A leucine on a strand of the target, flanked by phenylalanine rings from the binder, marked the middle of the starting interface. The target was a TNase-like domain-containing protein from Tistrella, possibly a single domain of it, and the design was an 82-residue minibinder.

Target sequence: MRRTGAACAAALAVALASPHALARELAGEARVIDGDTLEVAGERVRLYGIDAQETDQICTDGEGRPWACGVAAGEALRALTQGREVVCVVTGRDRYKRTLALCQANGEDLGARLVRDGLALAYRRYSGLYLTPEADARAAGRGLWAGRFTPPEVWRHRGRQ

Starting design: MVVLEKKGIKAYFFKNGDYYLPAIFYGDKLVPVTPNGKYKPKIKGKEIIVTIKAPAKLRTEKDAKKYFEEIVKAIEEAKKKQ

The predicted pose of the binder on its target:
Amino acid sequence: MRRTGAACAAALAVALASPHALARELAGEARVIDGDTLEVAGERVRLYGIDAQETDQICTDGEGRPWACGVAAGEALRALTQGREVVCVVTGRDRYKRTLALCQANGEDLGARLVRDGLALAYRRYSGLYLTPEADARAAGRGLWAGRFTPPEVWRHRGRQ
Amino acid sequence: MVVLEKKGIKAYFFKNGDYYLPAIFYGDKLVPVTPNGKYKPKIKGKEIIVTIKAPAKLRTEKDAKKYFEEIVKAIEEAKKKQ
């Protein structure tokens, strides 16, 4: 028996169809809901490991001008996915039972791209997946990092005493 | 995207500009990976319970494969200690 590695080679070519993957996969066209939420194959998924500005959120650019950073995050996600097959690997559910997933289009991870462009933050809990893209965005002064912004989690709680 | 699978470990290497980001699954559980994680994983039951060290930027598929082989080896060693 010489070629126990043949299955590995096939997996490189058709990885998304791997017969023994335990993680659930979704594939299809995407409908973007907001900057970190989309629907794929009839299922609403939240992008794992990132936190995009809320849709109603306004940020300040490098010249002190307001910009609709939450809307911009959603528009960027739409631009990355429109007309393309989106493939998601489910990572689990959040405490509200929403499906969390890692999604890619055109060979590129959607979460990483939004973070690298400064349109979403890395969510740092037990995931360091997007810390490097975030550092890249910060070093280049992209999007959020060109000016000032309220972290989305702070924005969500702004009415609390 | 590069996908590698061995011994119940499946890795998705997602392209991000000129480098790949690793997403490692042990069974159906995403393994936490950070720049300041541990080189040696610890396993409890069927889950990896410590953060594994993220690689330097993986610029090529060869880099991704090398990292994957290192992770598989580290997980297999941790399984023997359980």

Every structure and binding effect described here was computed, not measured.

That leucine, target Leu102, met binder Phe14 and Phe25 from the second and third strands. Binder Leu21 lay against target Tyr130 and Pro133, binder Tyr19 and Lys57 reached target Thr132 and Asp136 on a helix, and binder Leu30 rested on target Tyr48 and Thr91.

## Candidate 1: Val3→Ala

With Val3→Ala, the design was expected to bind about as well as the start, which was retained. This first-strand position grazed target Ala11 as valine and target His20 as alanine. Elsewhere, binder Tyr12 lost its hydrogen bond to target Glu25 and some aromatic packing was redistributed, with no evident net cost.

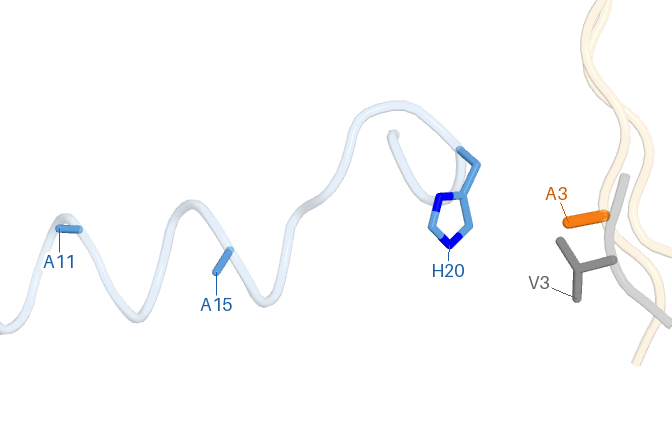
Val3→Ala is shown with the old side chain in gray, the new one in orange, and target Ala11, Ala15 and His20 in blue. Throughout, dashed lines are the polar contacts of just the one model drawn; the discussion ignores those that don't recur across predictions.

## Candidate 2: Pro22→Gln

Pro22→Gln was expected to make a weaker binder and was dropped. The proline, in the third strand, only brushed target Leu129, and the glutamine variant could not be placed reliably on the target. Proline restricts the backbone, so it may have mattered more for the strand's shape than for direct contact.

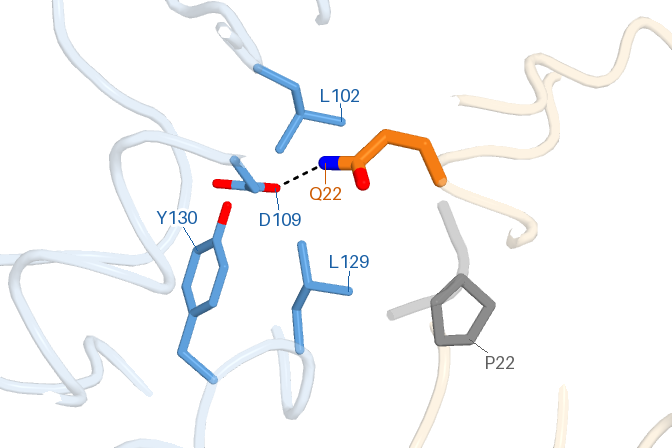
Pro22→Gln is shown near target Leu102, Asp109, Leu129 and Tyr130.

## Candidate 3: Asn16→His + Pro32→Leu

The pair Asn16→His + Pro32→Leu was expected to give a much weaker binder than the start. Binder Asn16, in the second strand, had rested against target Ala112 and hydrogen-bonded to target Arg116, while the loop proline had skimmed target Tyr126. No dependable complex emerged afterwards. A bulkier histidine may have fitted poorly beside the arginine, but neither replacement was tested alone.

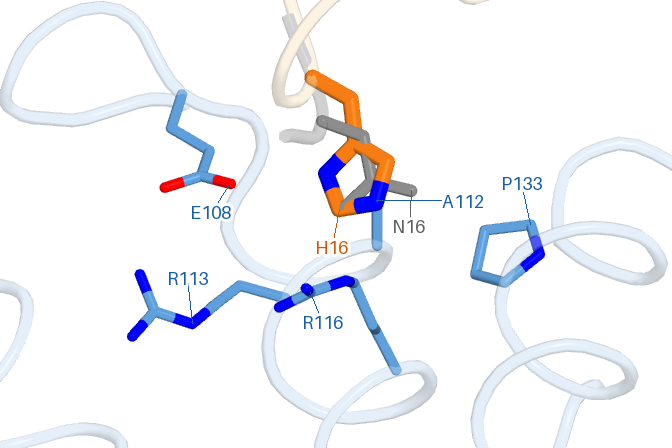
Asn16→His appears among target Glu108, Ala112, Arg113, Arg116 and Pro133.

## Candidate 4: Val3→Leu + Val33→Ala

Val3→Leu + Val33→Ala left predicted binding essentially unchanged and was not kept. Binder Leu3 found no lasting contact, where valine had made only a glancing one. In the loop, binder Ala33 preserved the valine's hydrogen bond to target Gly128. That bond joined backbone to backbone, which probably explains why a smaller side chain was tolerated.

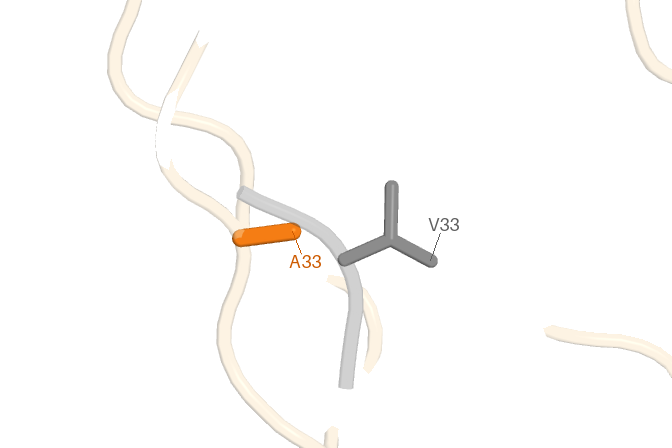
Val33→Ala is shown with no target residue close enough to be drawn.

## Candidate 5: Phe25→His

The Phe25→His candidate was expected to be a weaker binder than the start. From the third strand, the phenylalanine had covered a largely nonpolar patch formed by target Ala23, Val89, Thr91 and Leu102. With histidine, the binder's position became uncertain. A smaller, more polar ring was probably a poor match for this surface, since burying its nitrogens without hydrogen-bond partners is costly.

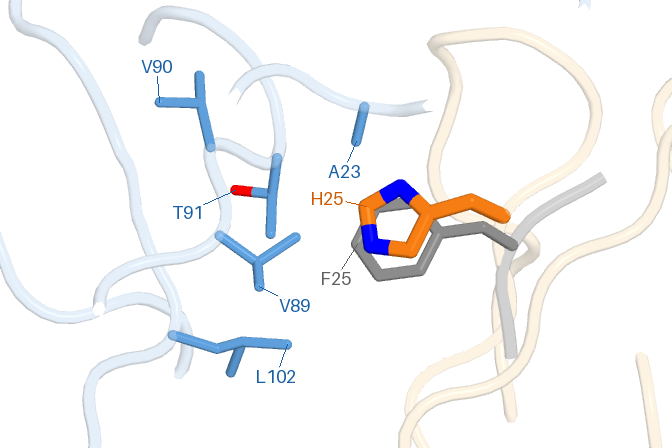
Phe25→His is drawn against target Ala23, Val89, Val90, Thr91 and Leu102.

## Candidate 6: Tyr19→Asp + Lys57→Ser

After Tyr19→Asp + Lys57→Ser, expected binding was about level with the start, which remained the best design so far. Both original residues had leaned on target Thr132. The third-strand tyrosine had also hydrogen-bonded to target Asp136, and the loop lysine had formed a salt bridge with it. Neither new side chain held a steady contact, and the binder shifted on the target. The contacts did not explain why these losses cost so little.

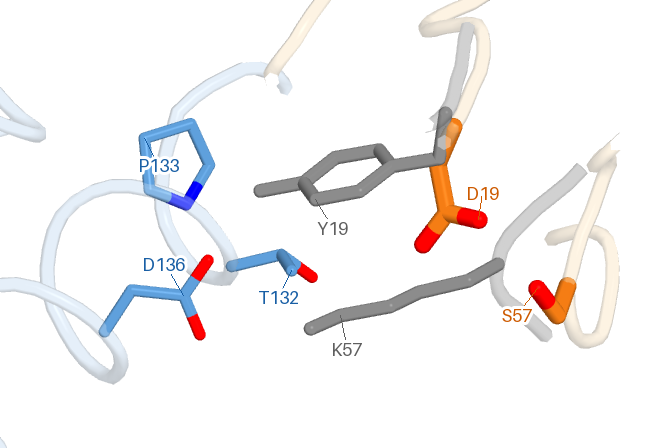
Tyr19→Asp + Lys57→Ser is shown beside target Thr132, Pro133 and Asp136.

## Candidate 7: Leu30→Phe

Leu30→Phe was expected to make a stronger binder, and this became the best design so far. The new ring, in the loop after the third strand, kept the leucine's contacts with target Tyr48 and Thr91 and extended to target Leu102. Binder Asn16 also gained packing and a backbone hydrogen bond with target Arg116. The larger, flat side chain plausibly covered the surface between the target's tyrosine and leucine more fully.

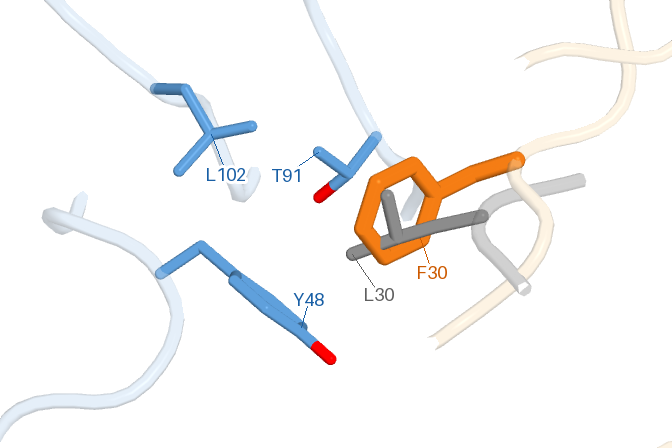
Leu30→Phe appears with target Tyr48, Thr91 and Leu102.

## Candidate 8: Phe30→Trp

With Phe30→Trp, the design was expected to be a much weaker binder, so phenylalanine stayed. Its packing against target Tyr48, Thr91 and Leu102 gave way to a complex that could not be modelled with confidence. Taken together, the variants at this position suggested a size limit: leucine fitted, phenylalanine fitted better, and tryptophan's fused rings were probably too bulky.

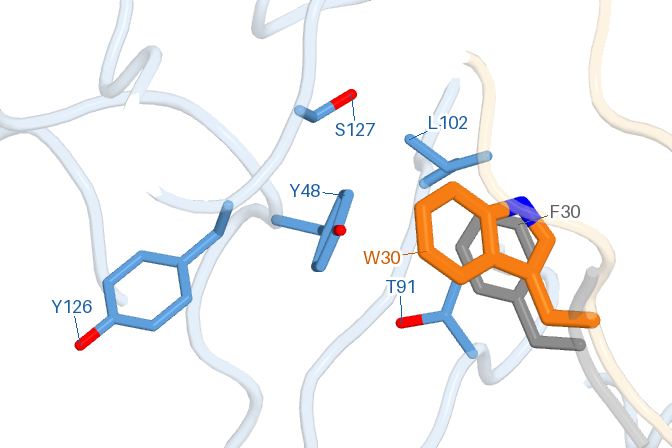
Phe30→Trp is shown among target Tyr48, Thr91, Leu102, Tyr126 and Ser127.

## Candidate 9: Leu21→Ile + Ala23→Gly

The candidate carrying Leu21→Ile + Ala23→Gly was expected to be a stronger binder, and both third-strand replacements were carried forward. Binder Leu21 had touched target Tyr130 and Pro133, whereas isoleucine met target Ala112, Leu129 and Pro133. Binder position 23 stayed in marginal contact with target Leu102. Binder Lys15 added a backbone hydrogen bond to target Gly107 and packing against target Glu108.

Isoleucine's branching may have suited this nonpolar surface, or removing the alanine's methyl group may have let the strands settle differently. Their contributions could not be separated.

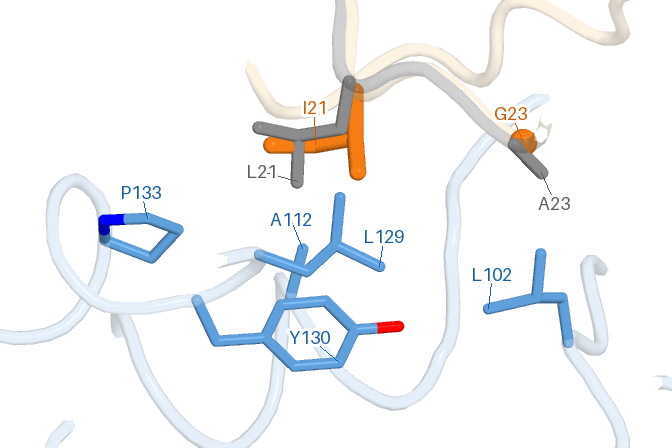
Leu21→Ile + Ala23→Gly is drawn with target Leu102, Ala112, Leu129, Tyr130 and Pro133.

## Candidate 10: Tyr19→Asp + Phe25→Leu

Tyr19→Asp + Phe25→Leu was expected to yield a much weaker binder than the best design so far. Binder Tyr19 had engaged target Thr132 and Asp136, and binder Phe25 had spanned target Ala23, Val89, Val90 and Thr91. Without them, no reliable binding arrangement was found. Losing the phenylalanine ring was a plausible cause, given the histidine result. However, aspartate had been tolerated only alongside Lys57→Ser in an earlier design, so either replacement could have contributed.

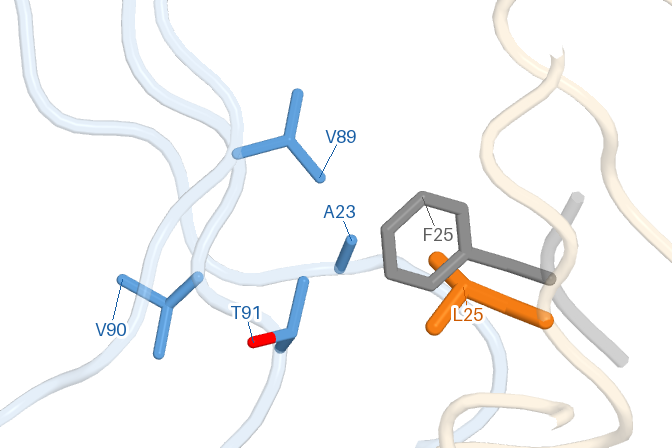
Phe25→Leu is shown against target Ala23, Val89, Val90 and Thr91.

## Candidate 11: Gly23→Ala + Gly37→Phe

For Gly23→Ala + Gly37→Phe, the expectation was a much weaker binder, and both glycines were kept. Binder position 23 still only grazed target Leu102, and the binder's loop position 37 had no steady target contact in either form. Binder Lys15 lost its packing on target Glu108, which hardly explained so large a drop. Either glycine may have allowed a backbone shape or close fit that a side chain disturbed.

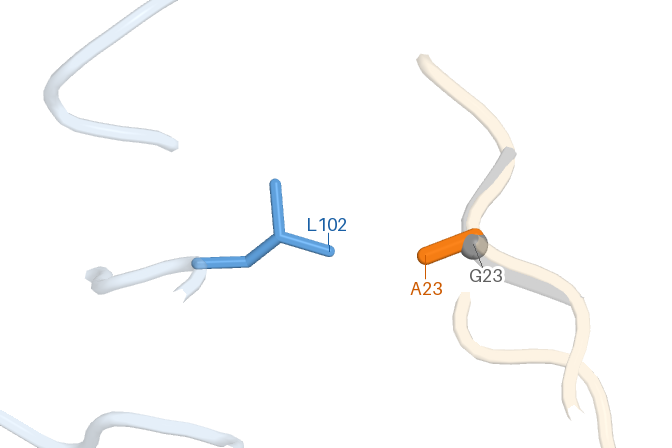
Gly23→Ala appears next to target Leu102.

## Candidate 12: Tyr19→Ile

On its own, Tyr19→Ile was expected to produce a much weaker binder and was set aside. Isoleucine reproduced neither the tyrosine's packing on target Thr132 nor its hydrogen bond to target Asp136. Binder Lys15 also lost its backbone bond to target Gly107 and its contact with target Glu108. The tyrosine's contacts had vanished at little cost in candidate 6, so the penalty here may have reflected the wider disturbance or the different surrounding sequence.

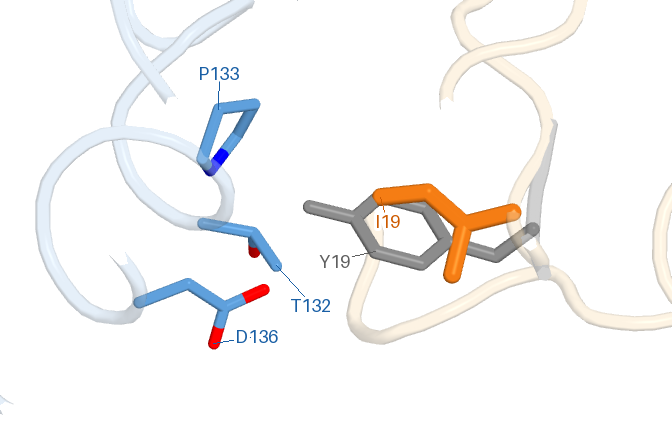
Tyr19→Ile is drawn beside target Thr132, Pro133 and Asp136.

## Candidate 13: Pro22→Val + Pro32→Met

Combining Pro22→Val + Pro32→Met was expected to give a much weaker binder than the best design so far. Binder Pro22 had by now settled against target Leu129. Valine scarcely reached it, and the methionine took up that contact, whereas binder Pro32 had lightly touched target Tyr48. The binder moved, and target Glu108 lost both its packing with binder Lys15 and its hydrogen bond to the backbone of binder Gly17. This fitted a shaping role for binder Pro22, although the methionine could also have driven the shift.

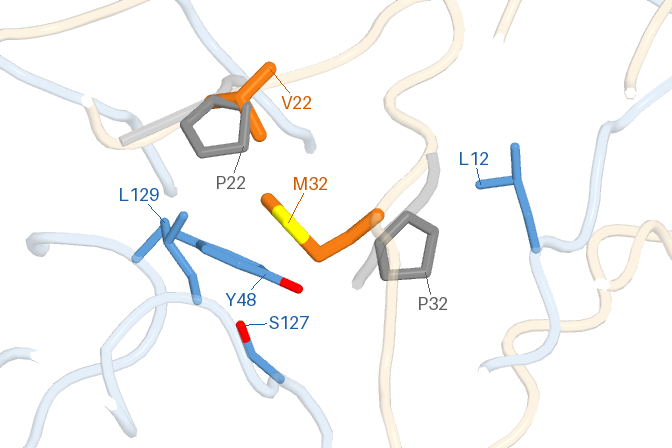
Pro22→Val + Pro32→Met is shown with target Leu12, Tyr48, Ser127 and Leu129, the old binder laid onto the new pose.

## Candidate 14: Glu5→Asp

Glu5→Asp made no appreciable difference to expected binding and was not adopted. This first-strand glutamate had hydrogen-bonded to target Ser18 at the start, but had no lasting partner in the best design so far. The shorter aspartate kept the charge and likewise found none.

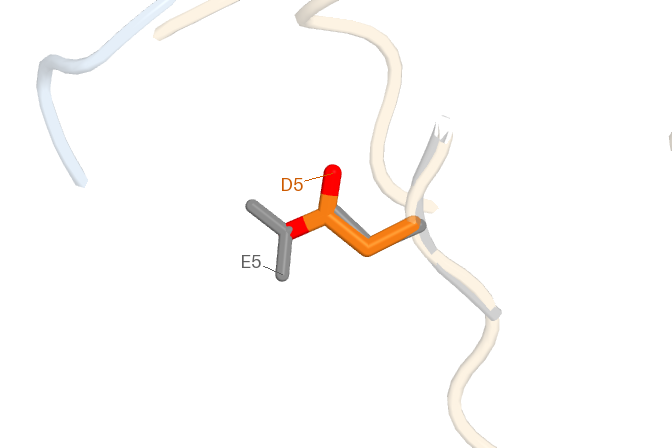
Glu5→Asp is shown with the old binder laid onto the new pose and no target residue near enough to draw.

## Candidate 15: Pro32→Glu

The Pro32→Glu candidate was expected to be a stronger binder, and the replacement was kept. Where proline had only brushed target Tyr48, glutamate formed a hydrogen bond to it. Neighbouring binder Val33 gained packing against target Gly128 and Leu129, and binder Ile21 exchanged target Ala112 for Tyr130. Binder Lys15 and Pro22 lost their packing on target Glu108 and Leu129, respectively.

A carboxylate is a good partner for a tyrosine hydroxyl and may have anchored the loop. Leucine and methionine offered no such group, though each had been tried here only with another replacement.

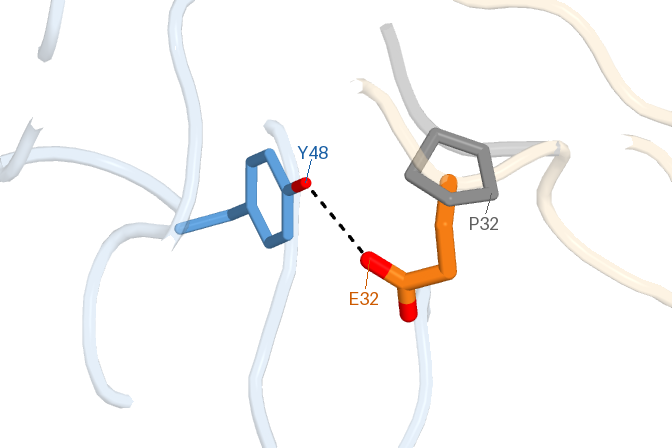
Pro32→Glu appears beside target Tyr48.

## The best design and what the target wants

Candidate 15 was the best overall and was expected to be a much stronger binder than the start. It carried Leu21→Ile + Ala23→Gly + Leu30→Phe + Pro32→Glu.

Final sequence: MVVLEKKGIKAYFFKNGDYYIPGIFYGDKFVEVTPNGKYKPKIKGKEIIVTIKAPAKLRTEKDAKKYFEEIVKAIEEAKKKQ

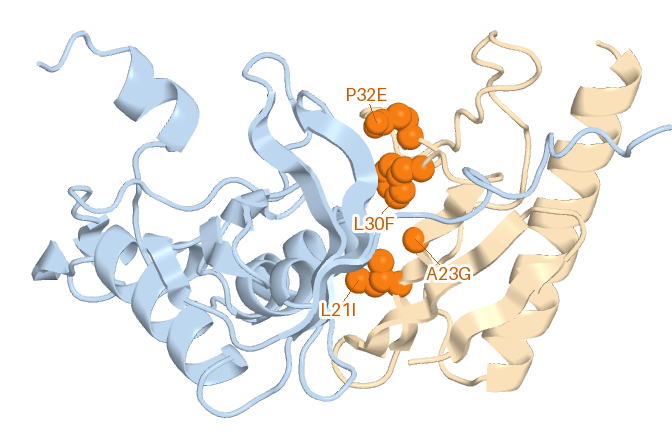
The whole final complex is shown with the target in pale blue, the binder in pale orange and the side chains that differ from the start as orange spheres.

The predictions favored a nonpolar centre with closely matched side-chain sizes. Binder Phe14 lay on target Leu102, binder Phe25 covered target Ala23 and Val89 to Thr91, and binder Phe30 met target Tyr48 and Thr91. Binder Ile21, favored together with Gly23, supplied an aliphatic side chain for target Leu129, Tyr130 and Pro133.

Around that centre, the favored design used polar partners: binder Glu32 for target Tyr48, binder Asn16 for target Arg116, binder Tyr12 for target Glu25, and binder Tyr19 and Lys57 for target Asp136. Backbone hydrogen bonds tied binder Lys15 to target Gly107 and Asp109, and binder Val33 and Thr34 to target Ser127 and Gly128, respectively.

In the binder, the predictions argued against tryptophan at position 30, histidine at 25, glutamine at 22 and isoleucine at 19. Paired replacements gave less specific grounds for preserving Asn16, Gly23 and Gly37, while the conservative changes at positions 3, 5 and 33 offered no predicted gain.